The target is the outer-membrane lipoprotein LolB from Gammaproteobacteria.

Target sequence: MRRLNGWRLKRALAAMVALLLAACAPMQVKQHAGTASDESAQQAREAALSARTRWSLAAHIGVSNERDSGSGELDWQQDGSAYTFTVRAPVTGKTWKLSGNDGHAKLEGVESQTIEGDDAERLLRERVGWDVPLAALRAWVLGLRAPGATAHVNYDESGLPAKIEQSGWSVEYRDWYTDRNPPLPRRVFATRGSTRVKMAIESFDIAP

Starting minibinder: MRRRLSELTPRERAVRLDFYALFRRLRERYERGEGMSPAEFKQAALDLLSFFEDQLDGYEEFKRYIENEDYDALERALLS

Backbone model:
Amino acid sequence: MRRLNGWRLKRALAAMVALLLAACAPMQVKQHAGTASDESAQQAREAALSARTRWSLAAHIGVSNERDSGSGELDWQQDGSAYTFTVRAPVTGKTWKLSGNDGHAKLEGVESQTIEGDDAERLLRERVGWDVPLAALRAWVLGLRAPGATAHVNYDESGLPAKIEQSGWSVEYRDWYTDRNPPLPRRVFATRGSTRVKMAIESFDIAP
Amino acid sequence: MRRRLSELTPRERAVRLDFYALFRRLRERYERGEGMSPAEFKQAALDLLSFFEDQLDGYEEFKRYIENEDYDALERALLS
């Protein structure tokens, strides 16, 4: 008796429904553990980019934790150890700026007086309520492992990082600007516990 | 179900209007033909909305509008 047709039809229909549901789901980056080739390509990217200490990006940034949340348009300029990290609220236009270098940070626009200190991340946390790991994020926005800690990297199908796990953070790369060599991240989503830092990079310029 | 703008606190209203402004800018770039497919625009809109997950009253309703690609309904809901 050929009663397999009904059972096969049920399985085929279930598979077709699963395919349709997958097609309607948000786009996910497939990822895998690194092969030797992936790791070699990443080391080459890191060698090419790590000496490039002059760059700028414009992005939308979102930051949250259990107590605070906020977002805005980010202009981030880096020149060696010197930086500016400017955030503007799109509706009100209210703007604050964090700037500094190694060992000095200045925060403007949060209070009537400029606030200065020696720890940029502490100023952001205490005065803005943002838990942003600036030192590590400087590497992660370029798609690099941050120095000083072991990192685990999963790769996408084109051999670029899909995820970096480091220092308790999970840094996901949702897509990349591939019109440049080396490619640069476009969407970067970093999480650690309830803390989230999300960036959608709209422009990214690196000086030679 | 979302509350109306008039029912929100000032902080909650600012969050809604910030998302609206950012979505409008994203949509304008898409409509100018700046290299996004419809699927890429949808994913970018979902990613943008996710920045507000813990802040935005009516989040799940707005997510459904994006999932259904009903962007006109999204904009109307955000402003009402």

All structures and binding effects here are computed by a model, not measured.

The first mutant changes Leu46 to Ile in the binder's second helix, where the leucine makes no lasting contact with LolB. The substitution is predicted to be neutral. Isoleucine finds no steady partner either, which probably explains the result, and the starting design remains the parent sequence, the one on which mutants are built until another improves on it.

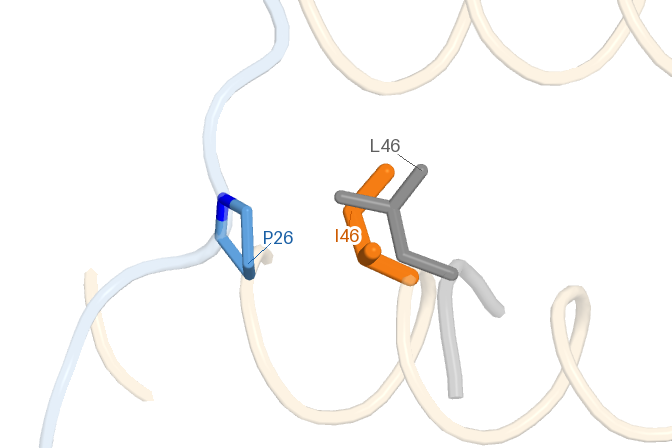
Binder Leu46 to Ile with LolB's Pro26, showing the old side chain in gray, the new one in orange and the target in blue. Dashes in these pictures mark polar contacts in a single prediction; the text counts only contacts that most of the models share.

Next come Leu22 to Tyr in the first helix and Phe51 to Arg in the second. Leu22 rests against LolB's His60 and Pro90, while Phe51 lies across a strand surface that includes His60, Ile61, Gly62, Phe189, Lys198 and Ala200. Computed binding goes down, and the binder can no longer be placed reliably. A positive charge may be unwelcome beside the target's Lys198, though the larger tyrosine could also contribute.

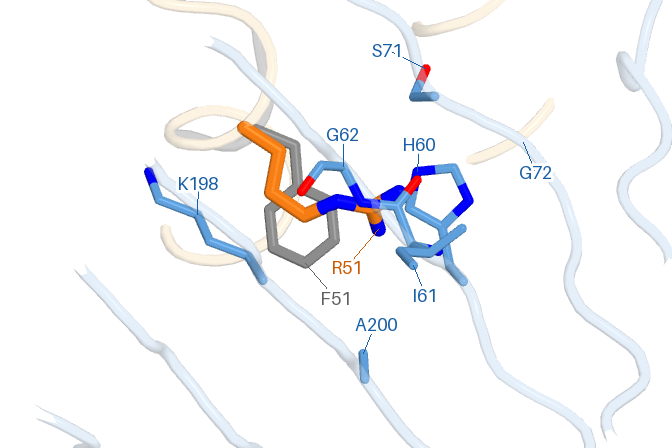
Binder Phe51 to Arg, overlaid on the parent's pose, with LolB's His60, Ile61, Lys198 and Ala200.

Arg25 to Tyr replaces a first-helix residue that forms a salt bridge with LolB's Glu73. This is predicted to be deleterious. The model settles on no clear arrangement, but tyrosine has no positive charge to offer the glutamate, so the missing salt bridge is a likely cause.

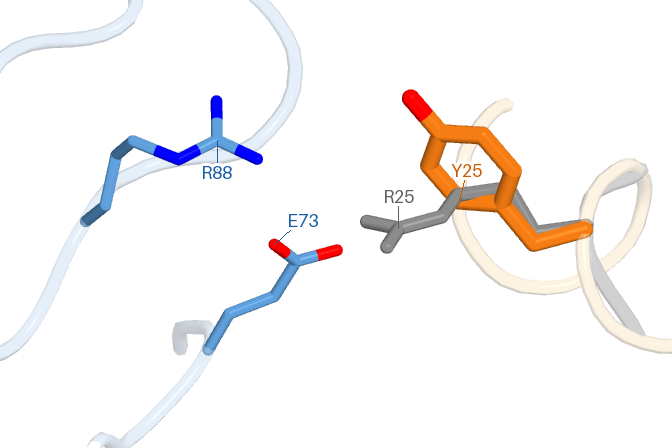
Binder Arg25 to Tyr, overlaid on the parent's pose, with LolB's Glu73 and Arg88.

In the same helix, Asp18 to Glu lengthens an acidic side chain that sits against Pro90 in a target loop. Computed binding holds steady. Glu18 keeps that contact and adds a hydrogen bond to LolB's Ser71, apparently worth too little to matter, so the substitution is not kept.

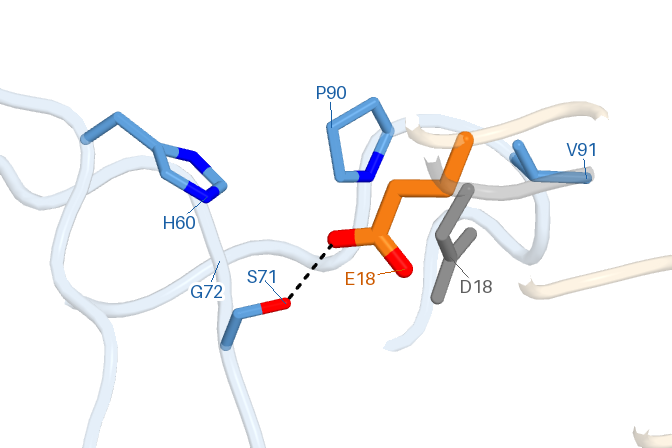
Binder Asp18 to Glu near LolB's Ser71, Pro90 and Val91.

Phe51 to Glu exchanges the ring covering LolB's His60, Ile61 and Ala200 for an acid. The result is a predicted loss, with no dependable bound structure. Because this substitution comes alone, it suggests that the patch prefers a nonpolar partner: burying a carboxylate means stripping away its water, which is costly.

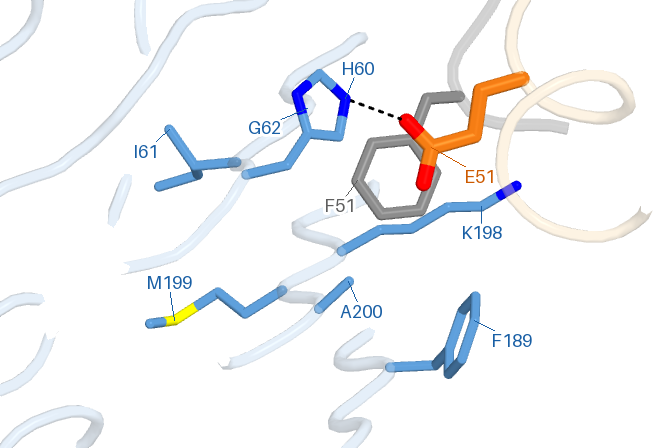
Binder Phe51 to Glu with LolB's His60, Ile61, Phe189, Lys198 and Ala200.

Another mutant pairs Asp47 to Gln with Phe52 to Gln, both in the second helix. Asp47 forms salt bridges with LolB's Arg174 and Arg187 and touches Phe189, whereas Phe52 only grazes His60 and Ser71. Computed binding drops, leaving the binder's position uncertain. Removing the charge that faces the arginines is a plausible reason, but losing Phe52 might also disturb the binder's own packing.

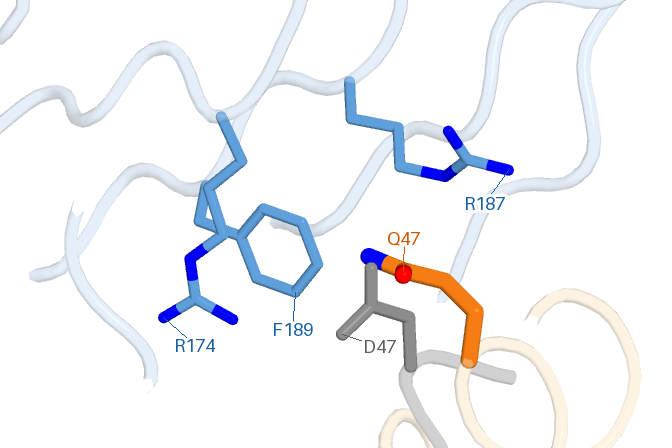
Binder Asp47 to Gln with LolB's Arg174, Arg187 and Phe189.

Arg25 to Lys and Ser50 to Met alter the binder's partner for target Glu73 and a second-helix serine that hydrogen bonds to target Lys198. Together they are predicted to be deleterious, and the new contacts cannot be read with confidence. Lysine keeps the charge but has a shorter reach, and methionine gives up the hydroxyl, so either could be responsible.

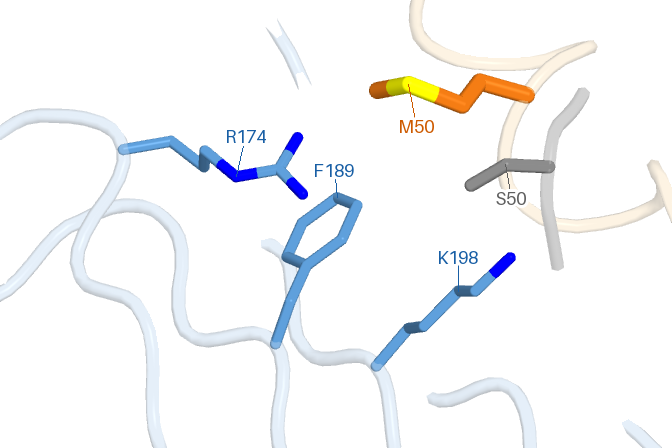
Binder Ser50 to Met with LolB's Arg174, Phe189 and Lys198.

Leu17 to Met changes a first-helix residue that just brushes LolB's Val91. There is no clear predicted effect, and the parent sequence stays. Met17 and its neighbor Asp18 now both lean on Val91, but the binder's Ser50 loses a hydrogen bond to target Lys198, so small gains and losses may cancel.

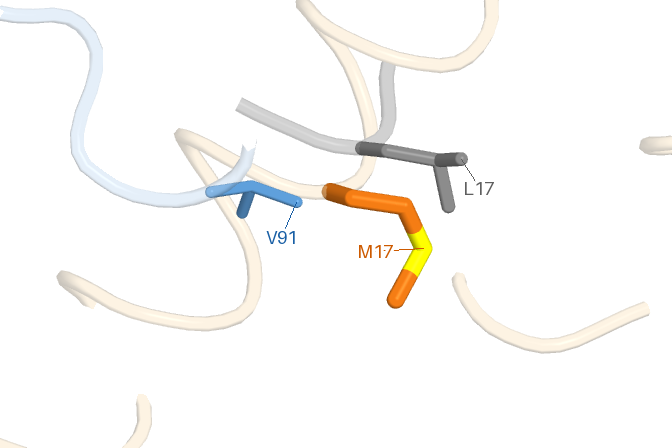
Binder Leu17 to Met beside LolB's Val91.

The next mutant combines Arg29 to His with Ser50 to Ile. Arg29 reaches from the first helix to make a salt bridge with LolB's Glu202, and Ser50 hydrogen bonds to Lys198. Computed binding goes down, and no convincing complex emerges. Histidine is mostly uncharged at neutral pH and the isoleucine side chain cannot hydrogen bond, so both polar contacts may suffer.

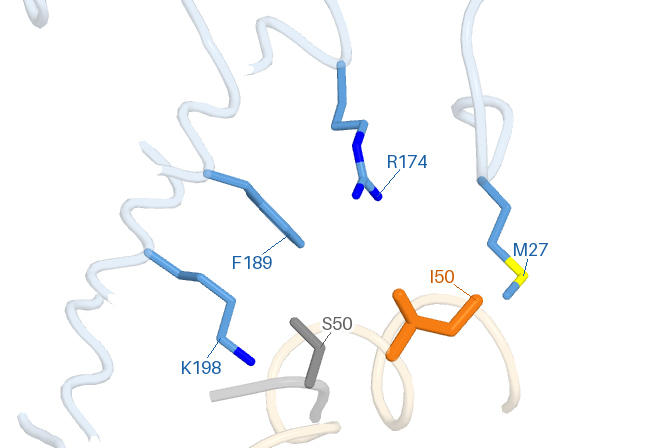
Binder Ser50 to Ile with LolB's Met27, Arg174, Phe189 and Lys198.

Leu22 to Thr comes with Phe52 to Met. The leucine contacts LolB's His60 and Pro90, and the phenylalanine skims His60 and Ser71. The pair is predicted to be neutral and is not carried forward. Thr22 retains His60 but not Pro90, and Met52 stays in faint contact with Ser71, suggesting that neither original side chain is essential.

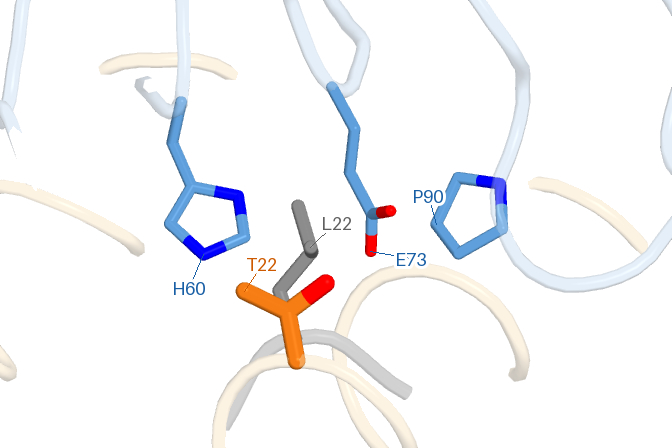
Binder Leu22 to Thr with LolB's His60, Glu73 and Pro90.

Ser50 to Asp and Phe51 to Ile change neighbors in the second helix: the serine bonded to LolB's Lys198, and the ring spread over His60, Ile61, Ala200 and the surrounding strand surface. The outcome is a large predicted gain, and this mutant becomes the parent sequence.

Asp50 forms salt bridges with the target's Arg174 and Lys198 and sits against Phe189, while Ile51 keeps a more compact footprint on His60, Ile61 and Ala200. In the adjoining binder loop, Glu53 gains a salt bridge to LolB's Lys198 and Asp54 a hydrogen bond to Ser64. An acid probably suits this basic patch, and a smaller nonpolar neighbor may help it settle there, though the two contributions cannot be separated.

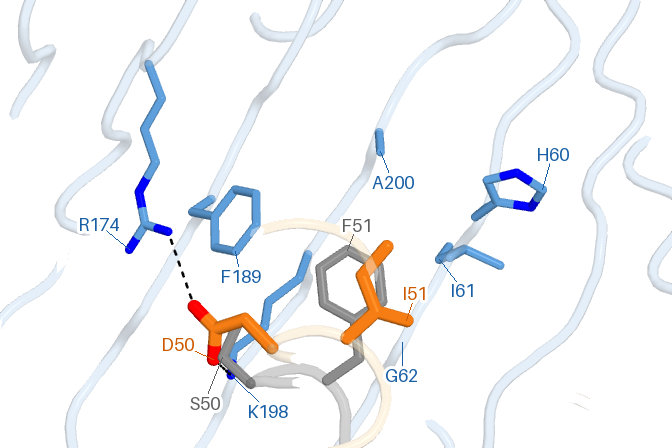
Binder Ser50 to Asp and Phe51 to Ile with LolB's His60, Ile61, Arg174, Phe189, Lys198 and Ala200.

On this new parent sequence, Gln43 to Trp is combined with Ile51 to Phe. Gln43, in the second helix, touches LolB's Met27, and Ile51 covers His60, Ile61 and Ala200. Computed binding falls sharply, with no trustworthy placement of the binder. Restoring phenylalanine may undo part of the previous gain, but the bulky tryptophan could equally be at fault.

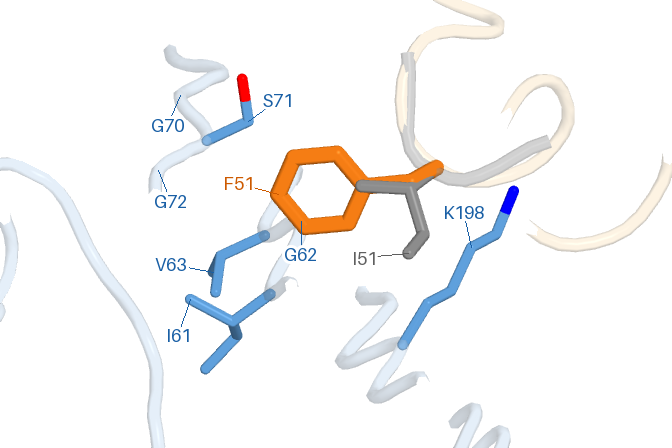
Binder Ile51 to Phe, overlaid on the parent's pose, with LolB's Ile61, Gly62, Ser71 and Lys198.

Ala14 to Asp and Ile51 to Pro involve a first-helix residue with no regular target contact and the isoleucine on LolB's His60, Ile61 and Ala200. They are predicted to be strongly deleterious. Asp14 still has no partner, and Pro51 keeps the isoleucine's contacts while adding Lys198. Among other rearrangements, the binder's Arg29 loses its salt bridge to Glu202 and Asp50 comes away from Phe189. Proline lacks a backbone amide hydrogen and may distort the helix, although Asp14 cannot be ruled out.

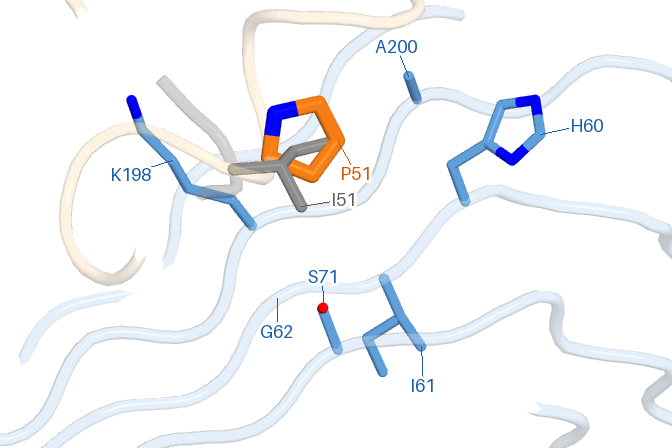
Binder Ile51 to Pro with LolB's His60, Ile61, Lys198 and Ala200.

Glu53 to Gln neutralizes a binder loop residue that forms salt bridges with LolB's Arg196 and Lys198. Computed binding is about the same, so the parent sequence is retained. Gln53 still hydrogen bonds to Lys198, which suggests that a polar side chain is enough here.

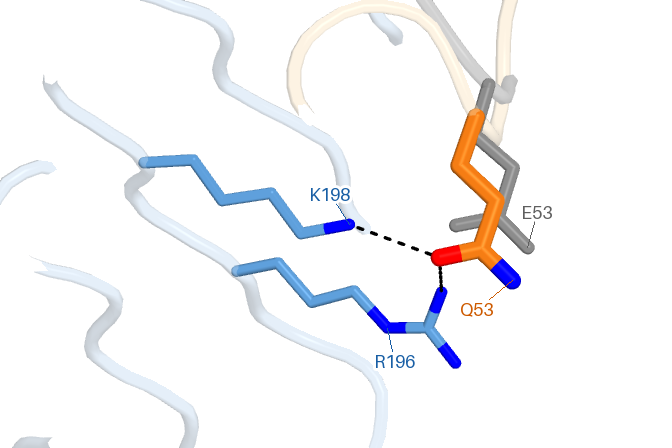
Binder Glu53 to Gln with LolB's Arg196 and Lys198.

Leu17 to Val is then paired with Asp54 to Gln. Leu17 lightly touches LolB's Val91, while Asp54 has a hydrogen bond to Ser64 and a salt bridge to Arg196. This mutant is predicted to be neutral and is set aside. Val17 meets Val91 more fully, and Gln54 rests on Ser64 without either polar interaction. New hydrogen bonds from the binder's Gln55 to the target backbone at Gly70 and Ser71 may offset those losses and that of the Arg29 salt bridge.

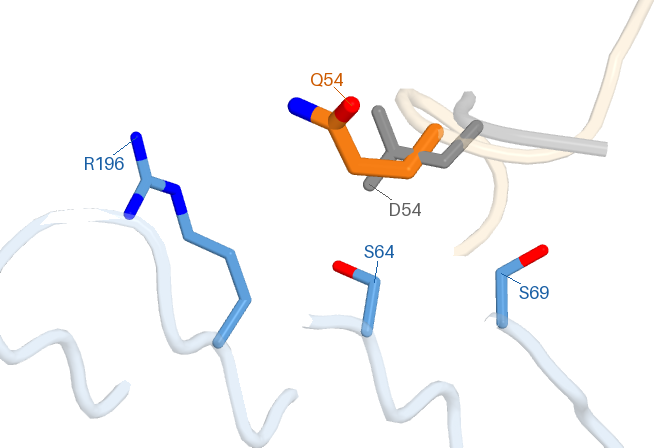
Binder Asp54 to Gln with LolB's Ser64, Ser69 and Arg196.

Gln43 to Asp and Ile51 to Asn revisit the binder's contacts with LolB's Met27 and with its His60, Ile61 and Ala200. A large predicted loss follows, and the bound arrangement is unresolved. Asparagine is roughly the size of isoleucine but polar, so the result fits a nonpolar preference at position 51, though the new charge at 43 may share the blame.

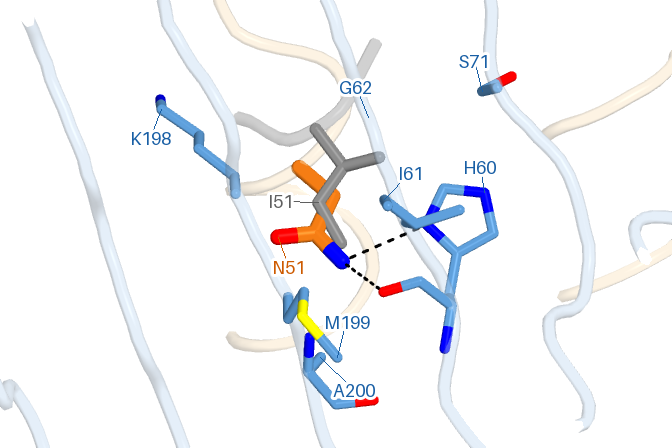
Binder Ile51 to Asn with LolB's His60, Ile61, Lys198 and Ala200.

Asp18 to Val replaces the first-helix acid, which in this parent sequence touches LolB's Pro90 and Val91 and hydrogen bonds to the Val91 backbone. Computed binding goes up substantially, and the substitution is kept.

Val18 rests on Pro90, and the binder shifts on the target. Its Arg11 gains a hydrogen bond to the backbone of LolB's Arg67, and its Leu22 reaches Gly72. The move also breaks some of the binder's polar contacts with target Lys198 and Ser64, and brings its Arg25 near the like charge of target Arg88. Since glutamate at position 18 made no difference in the earlier parent, a small nonpolar group may suit the proline ring better than an acid does, though the benefit could also come from the overall shift.

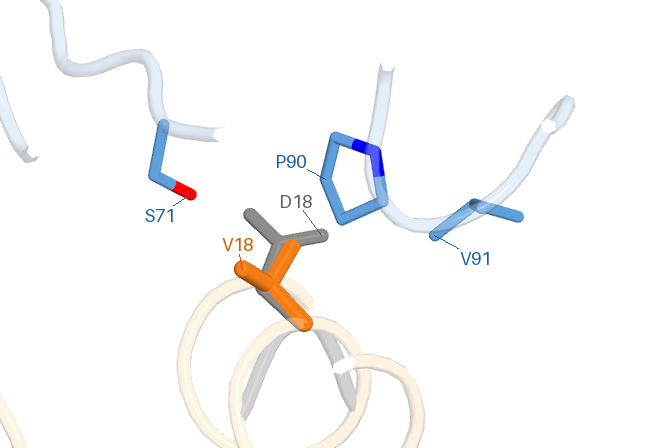
Binder Asp18 to Val, with the previous binder overlaid on the new pose, beside LolB's Ser71, Pro90 and Val91.

The best design overall carries Asp18 to Val, Ser50 to Asp and Phe51 to Ile. Its predicted binding is far better than that of the starting design, and its interface is modelled with confidence.

Final sequence: MRRRLSELTPRERAVRLVFYALFRRLRERYERGEGMSPAEFKQAALDLLDIFEDQLDGYEEFKRYIENEDYDALERALLS

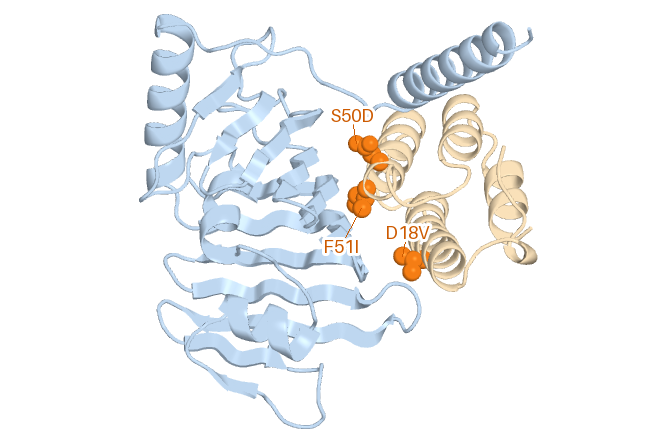
The final complex, with LolB in pale blue, the binder in pale orange and the side chains that differ from the start as orange spheres.

Against LolB, the predictions favor compact nonpolar contacts flanked by matching charges. Binder position 51 does best with isoleucine on the target's His60, Ile61 and Ala200, at least alongside Asp50. Valine at 18 suits the target's Pro90, and the binder's Ala21, Leu22 and Leu48 fill out the packing around Pro90 and His60.

LolB's basic patch appears to call for acids. In the final model, binder Asp47 pairs with Arg186 and Arg187, and binder Asp50 with Arg174 and Arg187, while the loop acids at 53 and 54 seem more replaceable. On the first helix, the predictions favor keeping arginines at 25 and 29 opposite the target's Glu73 and Glu202, with the clearer evidence at 25.

The changes to avoid are glutamate at 51 and tyrosine at 25, each a predicted loss on its own. With less certainty, because they appear only in pairs, the predictions also argue against arginine, asparagine or proline at 51, nonpolar residues at 50, tryptophan or aspartate at 43, and removing the charge at 47.